Editing a nanobody against the sulfur carrier protein ThiS

The target is ThiS from a Nitrospinota bacterium: MKIMVNGEKKMIADGATIKKMLGEIFKSETGHMAVAVNLNFVPRSEYEAFALKEGDDVEVVSPQAGG

The starting nanobody, numbered sequentially along its chain: QVQLVESGGGLVQAGGSLRLSCTASGYTDNIFVSAWYRQAPGKERELVAAIVGDTRAFYADSVKGRFTISRDNTKNTVSLQMDSLKPEDTAVYYCNAEVPDYPRNGGTEFWGQGTQVTVSS

Predicted starting complex, target first:
């Protein structure tokens, strides 16, 4: 299915959760990330159960890389 | 170890304003997400506002346009400016912070003890 992540189209598995999406799209990132879906903040405790839908607008914010 | 202390709660008339503050102490340099939650009697705790990094803020629909979350890194303080308060905003307000927890690839959450906000008509 197609979603928007930080303004870019991404293809992910149908029915993927936020946790699975982070593992698929941000798999090289091991740091702390924060997520909002359709402008609504999603607490970390909900990532495992939050199923994404076709066309969702996802914002992922990560800490800036230091030095 | 992070400790969070809320202040600024109290009794205010409907239509009034209040500013909550949450000051972090201990190991604070890596706080990435800070949030305010609230819990009214007989209700589940709900997210009110979150600030991610220094400037990216999110709000519950019920408070958009009335509440503003902000962060002051020089004082390790996250604030919630609450304007146009309604009796429905009456709740215990809790500060929450997430700190990255390497190498476990996640975050450790810290909670304050809560501060009461009561809005009378």
């Amino acid at each position: 299915m197609k979603i928007m992540v930080n303004g870019e189209k991404k293809m992910i598995a149908d029915g993927a959760t936020i946790k699975k999406m982070l593992g698929e799209i941000f798999k090289s990132e091991t740091g702390h990330m924060a997520v909002a879906v359709n402008l609504n903040f999603v607490p970390r405790s909900e990532y495992e159960a939050f199923a994404l839908k076709e066309g969702d607008d996802v914002e992922v914010v990560s800490p800036q890389a230091g030095g | 170890q992070v400790q969070l202390v809320e202040s600024g709660g109290g009794l205010v008339q409907a239509g009034g304003s209040l500013r909550l503050s949450c000051t972090a102490s201990g190991y604070t340099d890596n706080i990435f997400v800070s949030a305010w939650y609230r819990q009214a009697p007989g209700k589940e705790r709900e997210l009110v506002a979150a600030i991610v990094g220094d400037t990216r803020a999110f709000y519950a629909d019920s408070v958009k346009g009335r509440f503003t979350i902000s962060r002051d890194n020089t004082k390790n303080t996250v604030s919630l400016q609450m304007d146009s308060l309604k009796p429905e905003d009456t709740a215990v307000y809790y500060c929450n912070a997430e700190v990255p927890d390497y190498p476990r690839n996640g975050g450790t959450e810290f909670w304050g003890q809560g501060t009461q906000v009561t809005v009378s008509s």

All structures and binding effects here are computed estimates that still need experimental confirmation.

The first candidate is N105S, in the binder's CDR3 loop, where Asn105 rests against target Thr30. Basically, N105S leaves predicted binding where it was, and the start remains the working design. The serine only grazes target Lys19 and Arg44, while binder Gly106 gains a backbone hydrogen bond to that arginine, perhaps an even trade.

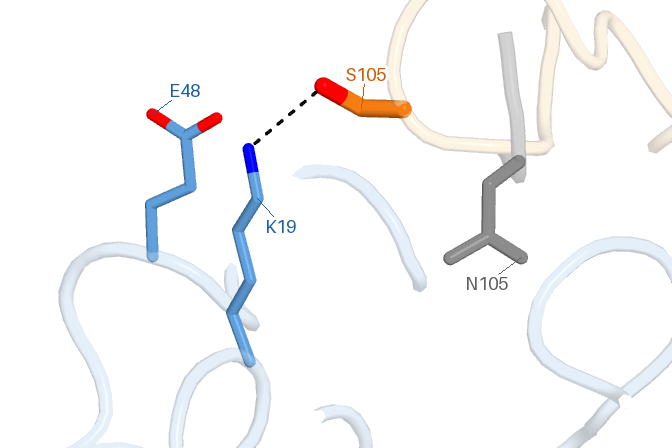
N105S near target Lys19 and Glu48, with the old side chain gray, the new one orange and target residues blue. Dashes in these pictures mark polar contacts in a single prediction; the description keeps to bonds found in a majority of the models.

Next comes A50V/V52R/V99T/G106D. In CDR2, Ala50 touches target Phe41, and Val52 meets target Ala34, Phe41 and Val61. In CDR3, Val99 has no steady partner and Gly106 brushes target Arg44. From what the model says, these edits likely diminish binding greatly. No reliable complex emerges. Arginine on a hydrophobic patch is a plausible culprit, but it is not tested alone.

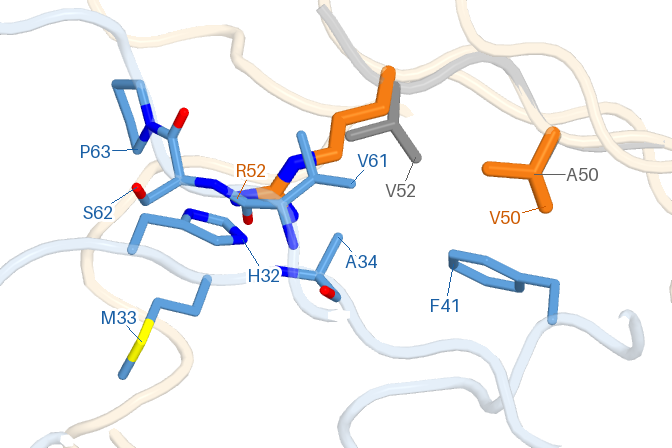
V52R and A50V overlaid on the earlier pose, near target Ala34, Phe41 and Val61.

E98G replaces the CDR3 glutamate that forms a salt bridge with target Arg44. The predicted annotation for E98G is strongly affinity-reducing. The model cannot place this binder with confidence. Glycine removes the charge and loosens the backbone, so the salt bridge may be an important anchor.

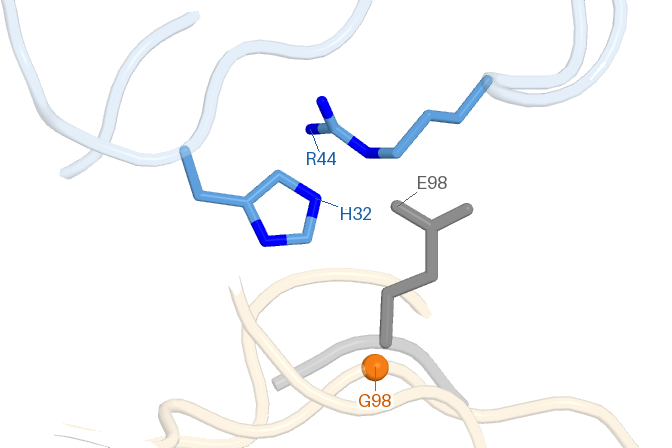
E98G overlaid on the earlier pose, near target His32 and Arg44.

G107V changes a CDR3 glycine that only skims target Arg44. In the G107V variant, predicted recognition of the target improves, and it becomes the working design. Val107 nestles against target His32 and Arg44. Binder Phe32 and Pro100 leave His32, while Pro100 reaches target Pro63 and Asn105 hydrogen-bonds to the backbone of target Thr30. The branched side chain probably fills a gap and steadies the loop.

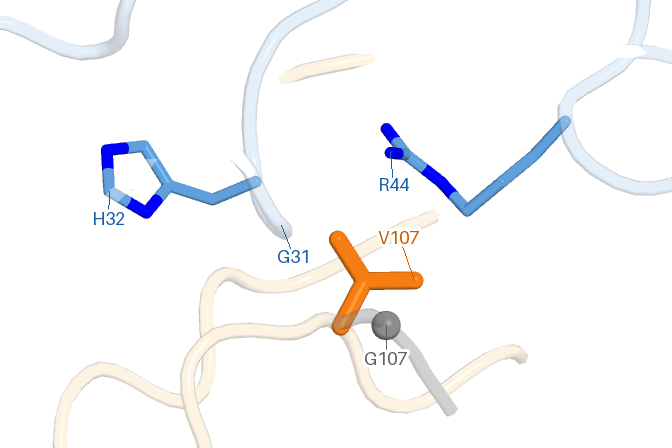
G107V with target Gly31, His32 and Arg44.

F32Y/V52L/F58V/P100L spans all three binding loops. Phe32 in CDR1 covers target Val61, Ser62 and Pro63, and Pro100 shares that proline. Val52 meets target Ala34, Phe41 and Val61, and Phe58 in CDR2 lies over target Ala36, Leu39 and Phe41. Basically, the set pushes predicted binding far downward. No dependable pose results, perhaps because several fitted hydrophobic contacts change shape at once.

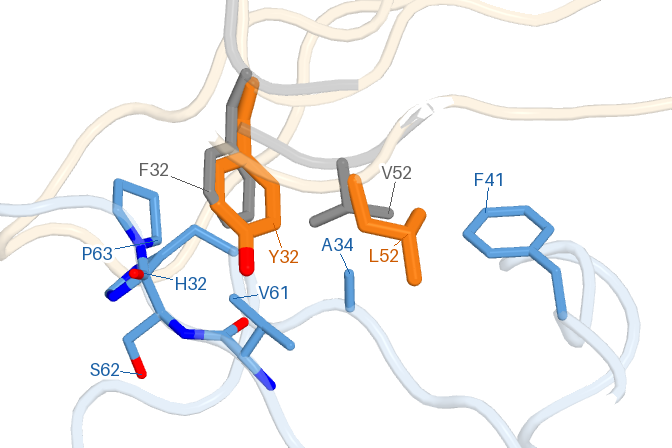
F32Y and V52L overlaid on the earlier pose, near target Ala34, Phe41, Val61 and Pro63.

V33I/F58I/E98W/V107Q alters Val33 in CDR1, which touches target Phe41, and Phe58, on target Ala36, Leu39 and Phe41. It also replaces Glu98 and Val107, both partners of target Arg44. From what the model says, these edits likely weaken binding severely. The binder finds no convincing placement. Losing the salt bridge could be enough, though the other edits may contribute.

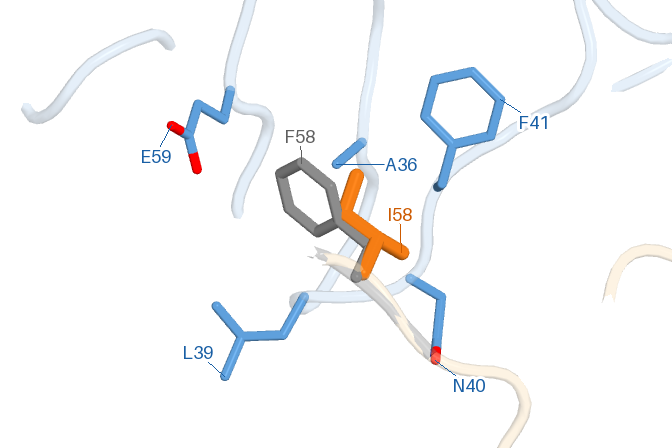
F58I overlaid on the earlier pose, near target Ala36, Leu39 and Phe41.

F32M swaps out the binder's ring on target Val61, Ser62 and Pro63. The computed annotation for F32M is affinity-reducing. Methionine keeps the latter two contacts but trades Val61 for target Ala34, which binder Val52 no longer reaches. A flexible chain probably covers this surface less well than a flat ring.

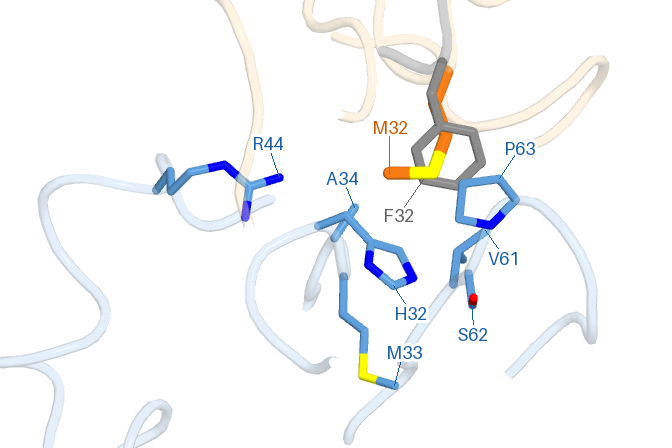
F32M with target Ala34, Val61, Ser62 and Pro63.

F58R replaces the ring lying over target Ala36, Leu39 and Phe41. In the F58R variant, predicted recognition is far poorer than in the working design. No trustworthy complex forms, presumably because a charged side chain is a poor match for three nonpolar neighbors.

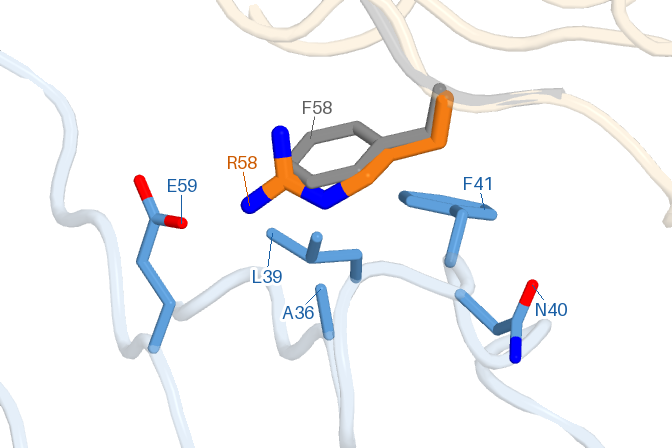
F58R overlaid on the earlier pose, near target Ala36, Leu39 and Phe41.

In S34T/D101N/N105D/G106T, neither Ser34 in CDR1 nor Asp101 in CDR3 starts with a steady partner. Asn105 touches target Glu29 and hydrogen-bonds to the backbone of target Thr30 and Gly31, while Gly106 grazes target Gly31 and His32. Basically, this set pushes predicted binding upward, and all four edits enter the working design. Asp105 extends the backbone bonding to target His32, and Asn101 and Thr106 bond to that histidine through their own backbones. Thr34 still has no steady contact, but binder Phe32, Phe58 and Pro100 gain target Ala34, Glu59 and His32, respectively. The richer hydrogen-bond network may explain the gain, though no single edit can be credited.

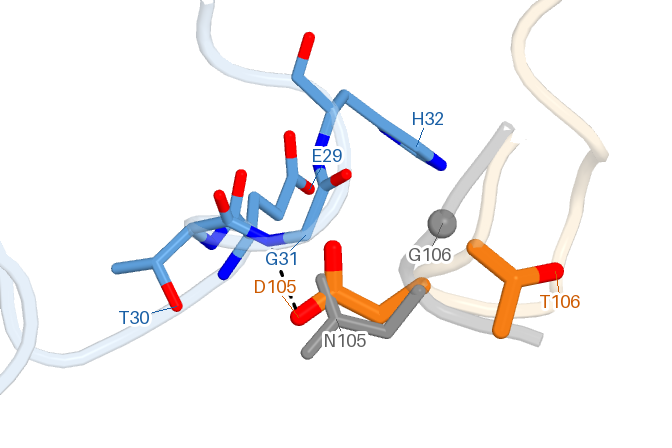
N105D and G106T with target Glu29, Thr30, Gly31 and His32.

Y59E changes a CDR2 tyrosine in faint contact with target Leu39 and Asn40. From what the model says, Y59E likely enhances binding, so it is carried forward. The glutamate only brushes Asn40. Leu47 in the binder's framework gains target Pro43, and Phe58 loses target Glu59. These small shifts do not clearly explain the improvement.

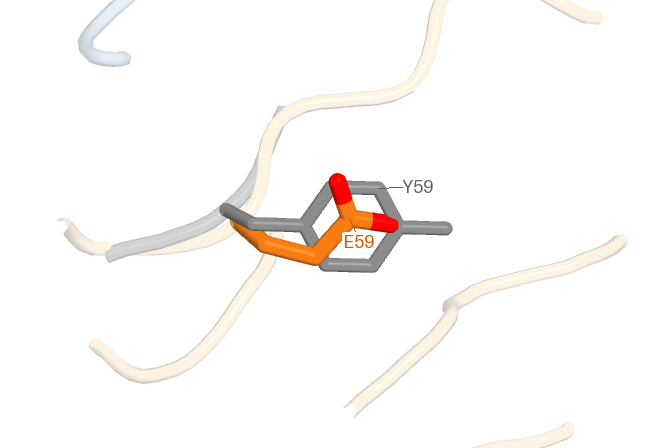
Y59E, with no target residue close enough to be drawn.

R104T alters a CDR3 residue whose backbone hydrogen-bonds to target His32. The predicted annotation for R104T is affinity-neutral, and Arg104 stays. Threonine keeps the bond, as one would expect when the main chain does the work.

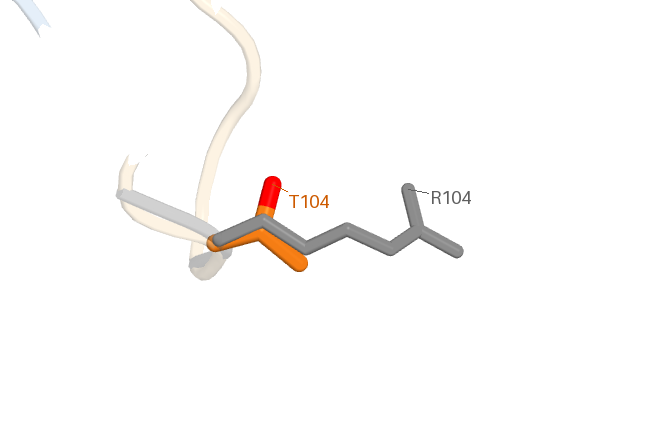
R104T, with no target residue close enough to be drawn.

V52L lengthens the side chain that meets target Ala34, Phe41 and Val61. In the V52L variant, modelled recognition is poorer than in the working design. Leucine touches the same residues, so the contacts alone give no explanation. The space may simply suit the more compact valine.

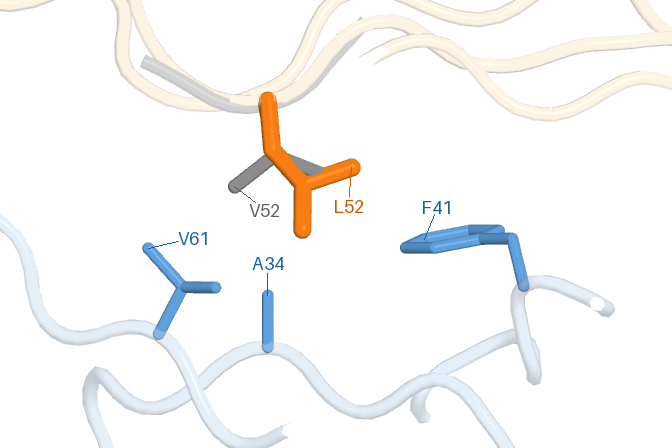
V52L with target Ala34, Phe41 and Val61.

In F32L/V33I/R56N/Y102F, the old Phe32 covers target Ala34 and Val61 through Pro63, and Val33 touches target Phe41. Arg56 in CDR2 forms a salt bridge with target Glu59, and Tyr102 in CDR3 leans on target His32. Basically, these edits push predicted binding sharply downward. Leu32 retains only Pro63, Asn56 loses the salt bridge, and binder Asn101 loses its bond to His32. Ile33, Phe102 and Asp105 gain contacts, but these apparently cannot make up for the losses.

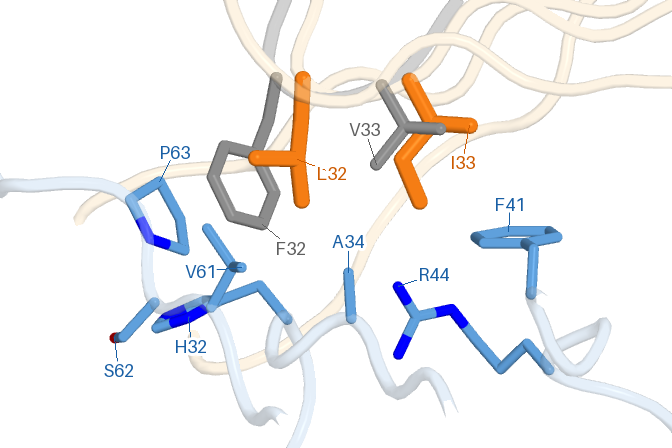
F32L and V33I with target Ala34, Phe41, Val61 and Pro63.

A50Y/N101H/Y102W/R104S changes Ala50, next to target Phe41, and three CDR3 residues that contact target His32. From what the model says, this set likely diminishes binding greatly. The pose becomes too uncertain to interpret. Bulky rings at binder positions 50 and 102 might crowd the interface, but neither is tested separately.

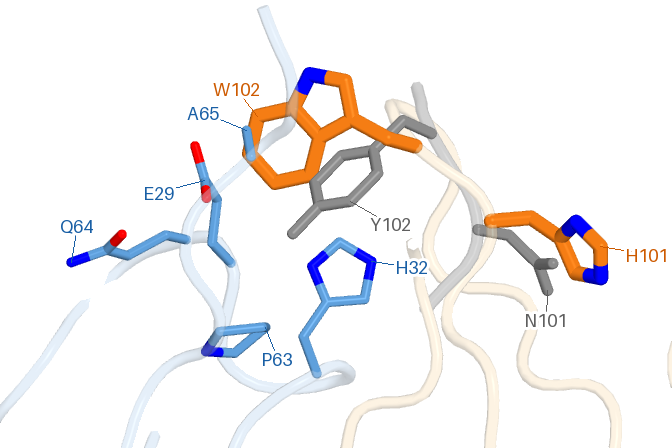
Y102W and N101H overlaid on the earlier pose, near target Glu29, His32 and Pro63.

R104E reverses the charge of a residue bonded through its backbone to target His32. The computed annotation for R104E is affinity-neutral, and the edit is not kept. The bond survives again, suggesting that this side chain matters little.

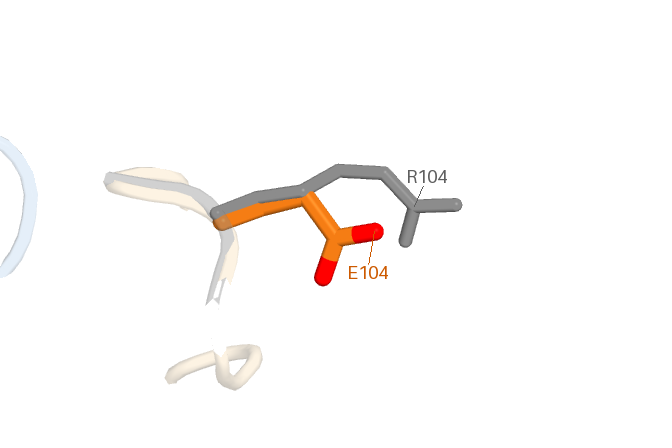
R104E, with no target residue close enough to be drawn.

D105P replaces the aspartate that touches target Glu29 and hydrogen-bonds to the backbone of target Thr30, Gly31 and His32. In the D105P variant, predicted recognition falls below that of the working design. Proline merely skims Gly31 and His32, and binder Asn101 loses its bond too. With no polar side chain or backbone NH, proline probably cannot sustain the network that has formed here.

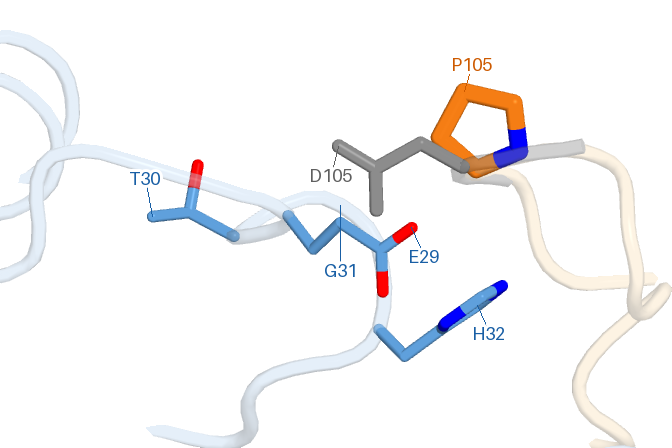
D105P with target Glu29, Thr30, Gly31 and His32.

Y102F removes the hydroxyl from the ring leaning on target His32. Basically, Y102F moves predicted binding very little, so Tyr102 stays. Phenylalanine also reaches target Pro63, Gln64 and Ala65, while binder Asn101 loses its bond to His32. These changes may cancel, and this edit alone does not explain the earlier drop with F32L/V33I/R56N/Y102F.

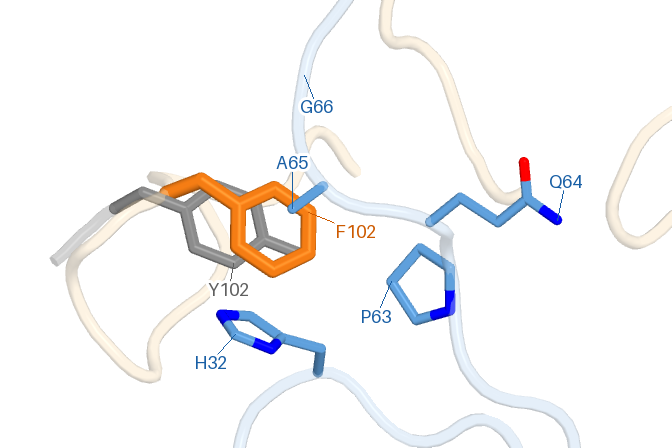
Y102F with target His32, Pro63, Gln64 and Ala65.

V33M lengthens the CDR1 side chain touching target Phe41. From what the model says, V33M likely diminishes binding. Methionine keeps that contact, while binder Asn101 loses its bond to target His32. Y102F tolerates the same loss, so a poorer fit of the longer chain may be the cause.

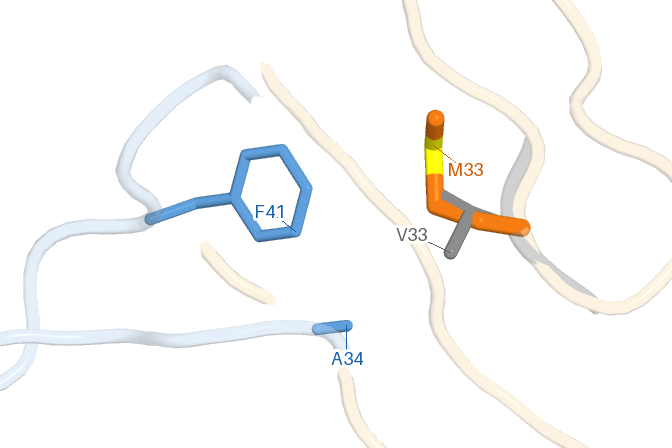
V33M with target Ala34 and Phe41.

E98Y puts an aromatic ring in place of the glutamate paired with target Arg44. The predicted annotation for E98Y is strongly affinity-reducing. As with glycine, no credible pose emerges. When both a tiny and a large replacement fare this badly, the missing negative charge is the likeliest reason.

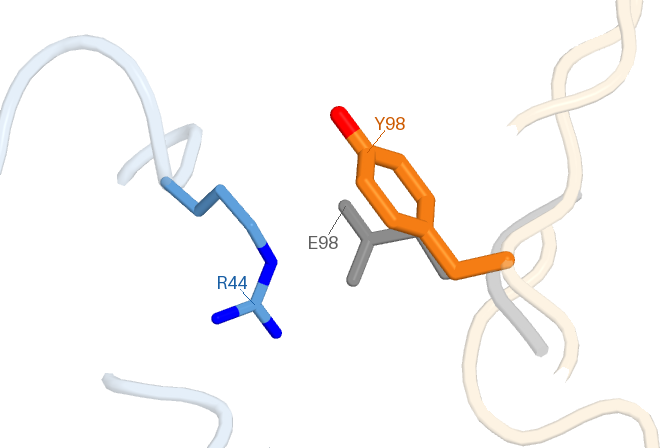
E98Y overlaid on the earlier pose, near target Arg44.

The best design carries S34T/Y59E/D101N/N105D/G106T/G107V. Its predicted binding is far better than the start's, although the modelled interface is only moderately confident.

Its sequence is: QVQLVESGGGLVQAGGSLRLSCTASGYTDNIFVTAWYRQAPGKERELVAAIVGDTRAFEADSVKGRFTISRDNTKNTVSLQMDSLKPEDTAVYYCNAEVPNYPRDTVTEFWGQGTQVTVSS

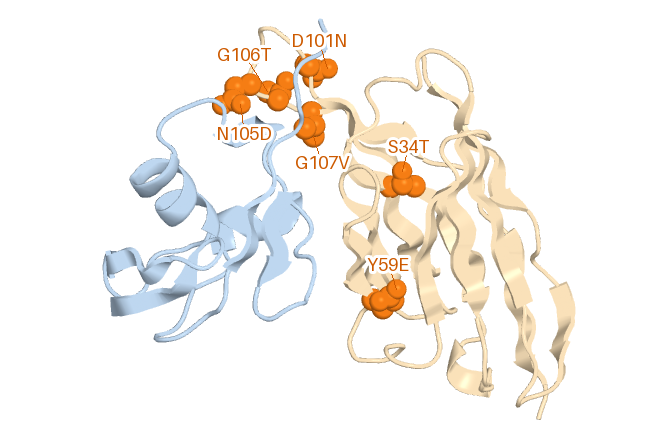
The final complex, with the target pale blue, the binder pale orange and side chains that differ from the start as orange spheres.

The predictions favor a close hydrophobic fit around target Phe41 and Val61. That means aromatic rings at binder positions 32 and 58, with compact side chains such as Val33, Ala50 and Val52 between them. They also favor an acid at binder position 98 facing target Arg44, with Val107 alongside. Binder Arg56 pairs with target Glu59 and seems worth keeping, though it is never edited alone.

Along target Glu29 to His32, the predictions favor a hydrogen-bonding CDR3, here built around Asp105 with Asn101 and Thr106. Binder position 104 tolerates varied side chains, position 102 accepts tyrosine or phenylalanine, and glutamate is preferred to tyrosine at 59 for unclear reasons. The changes to avoid in the binder are removing the charge at 98, putting a charge at 58, giving up the ring at 32, lengthening 33 or 52, and placing proline at 105.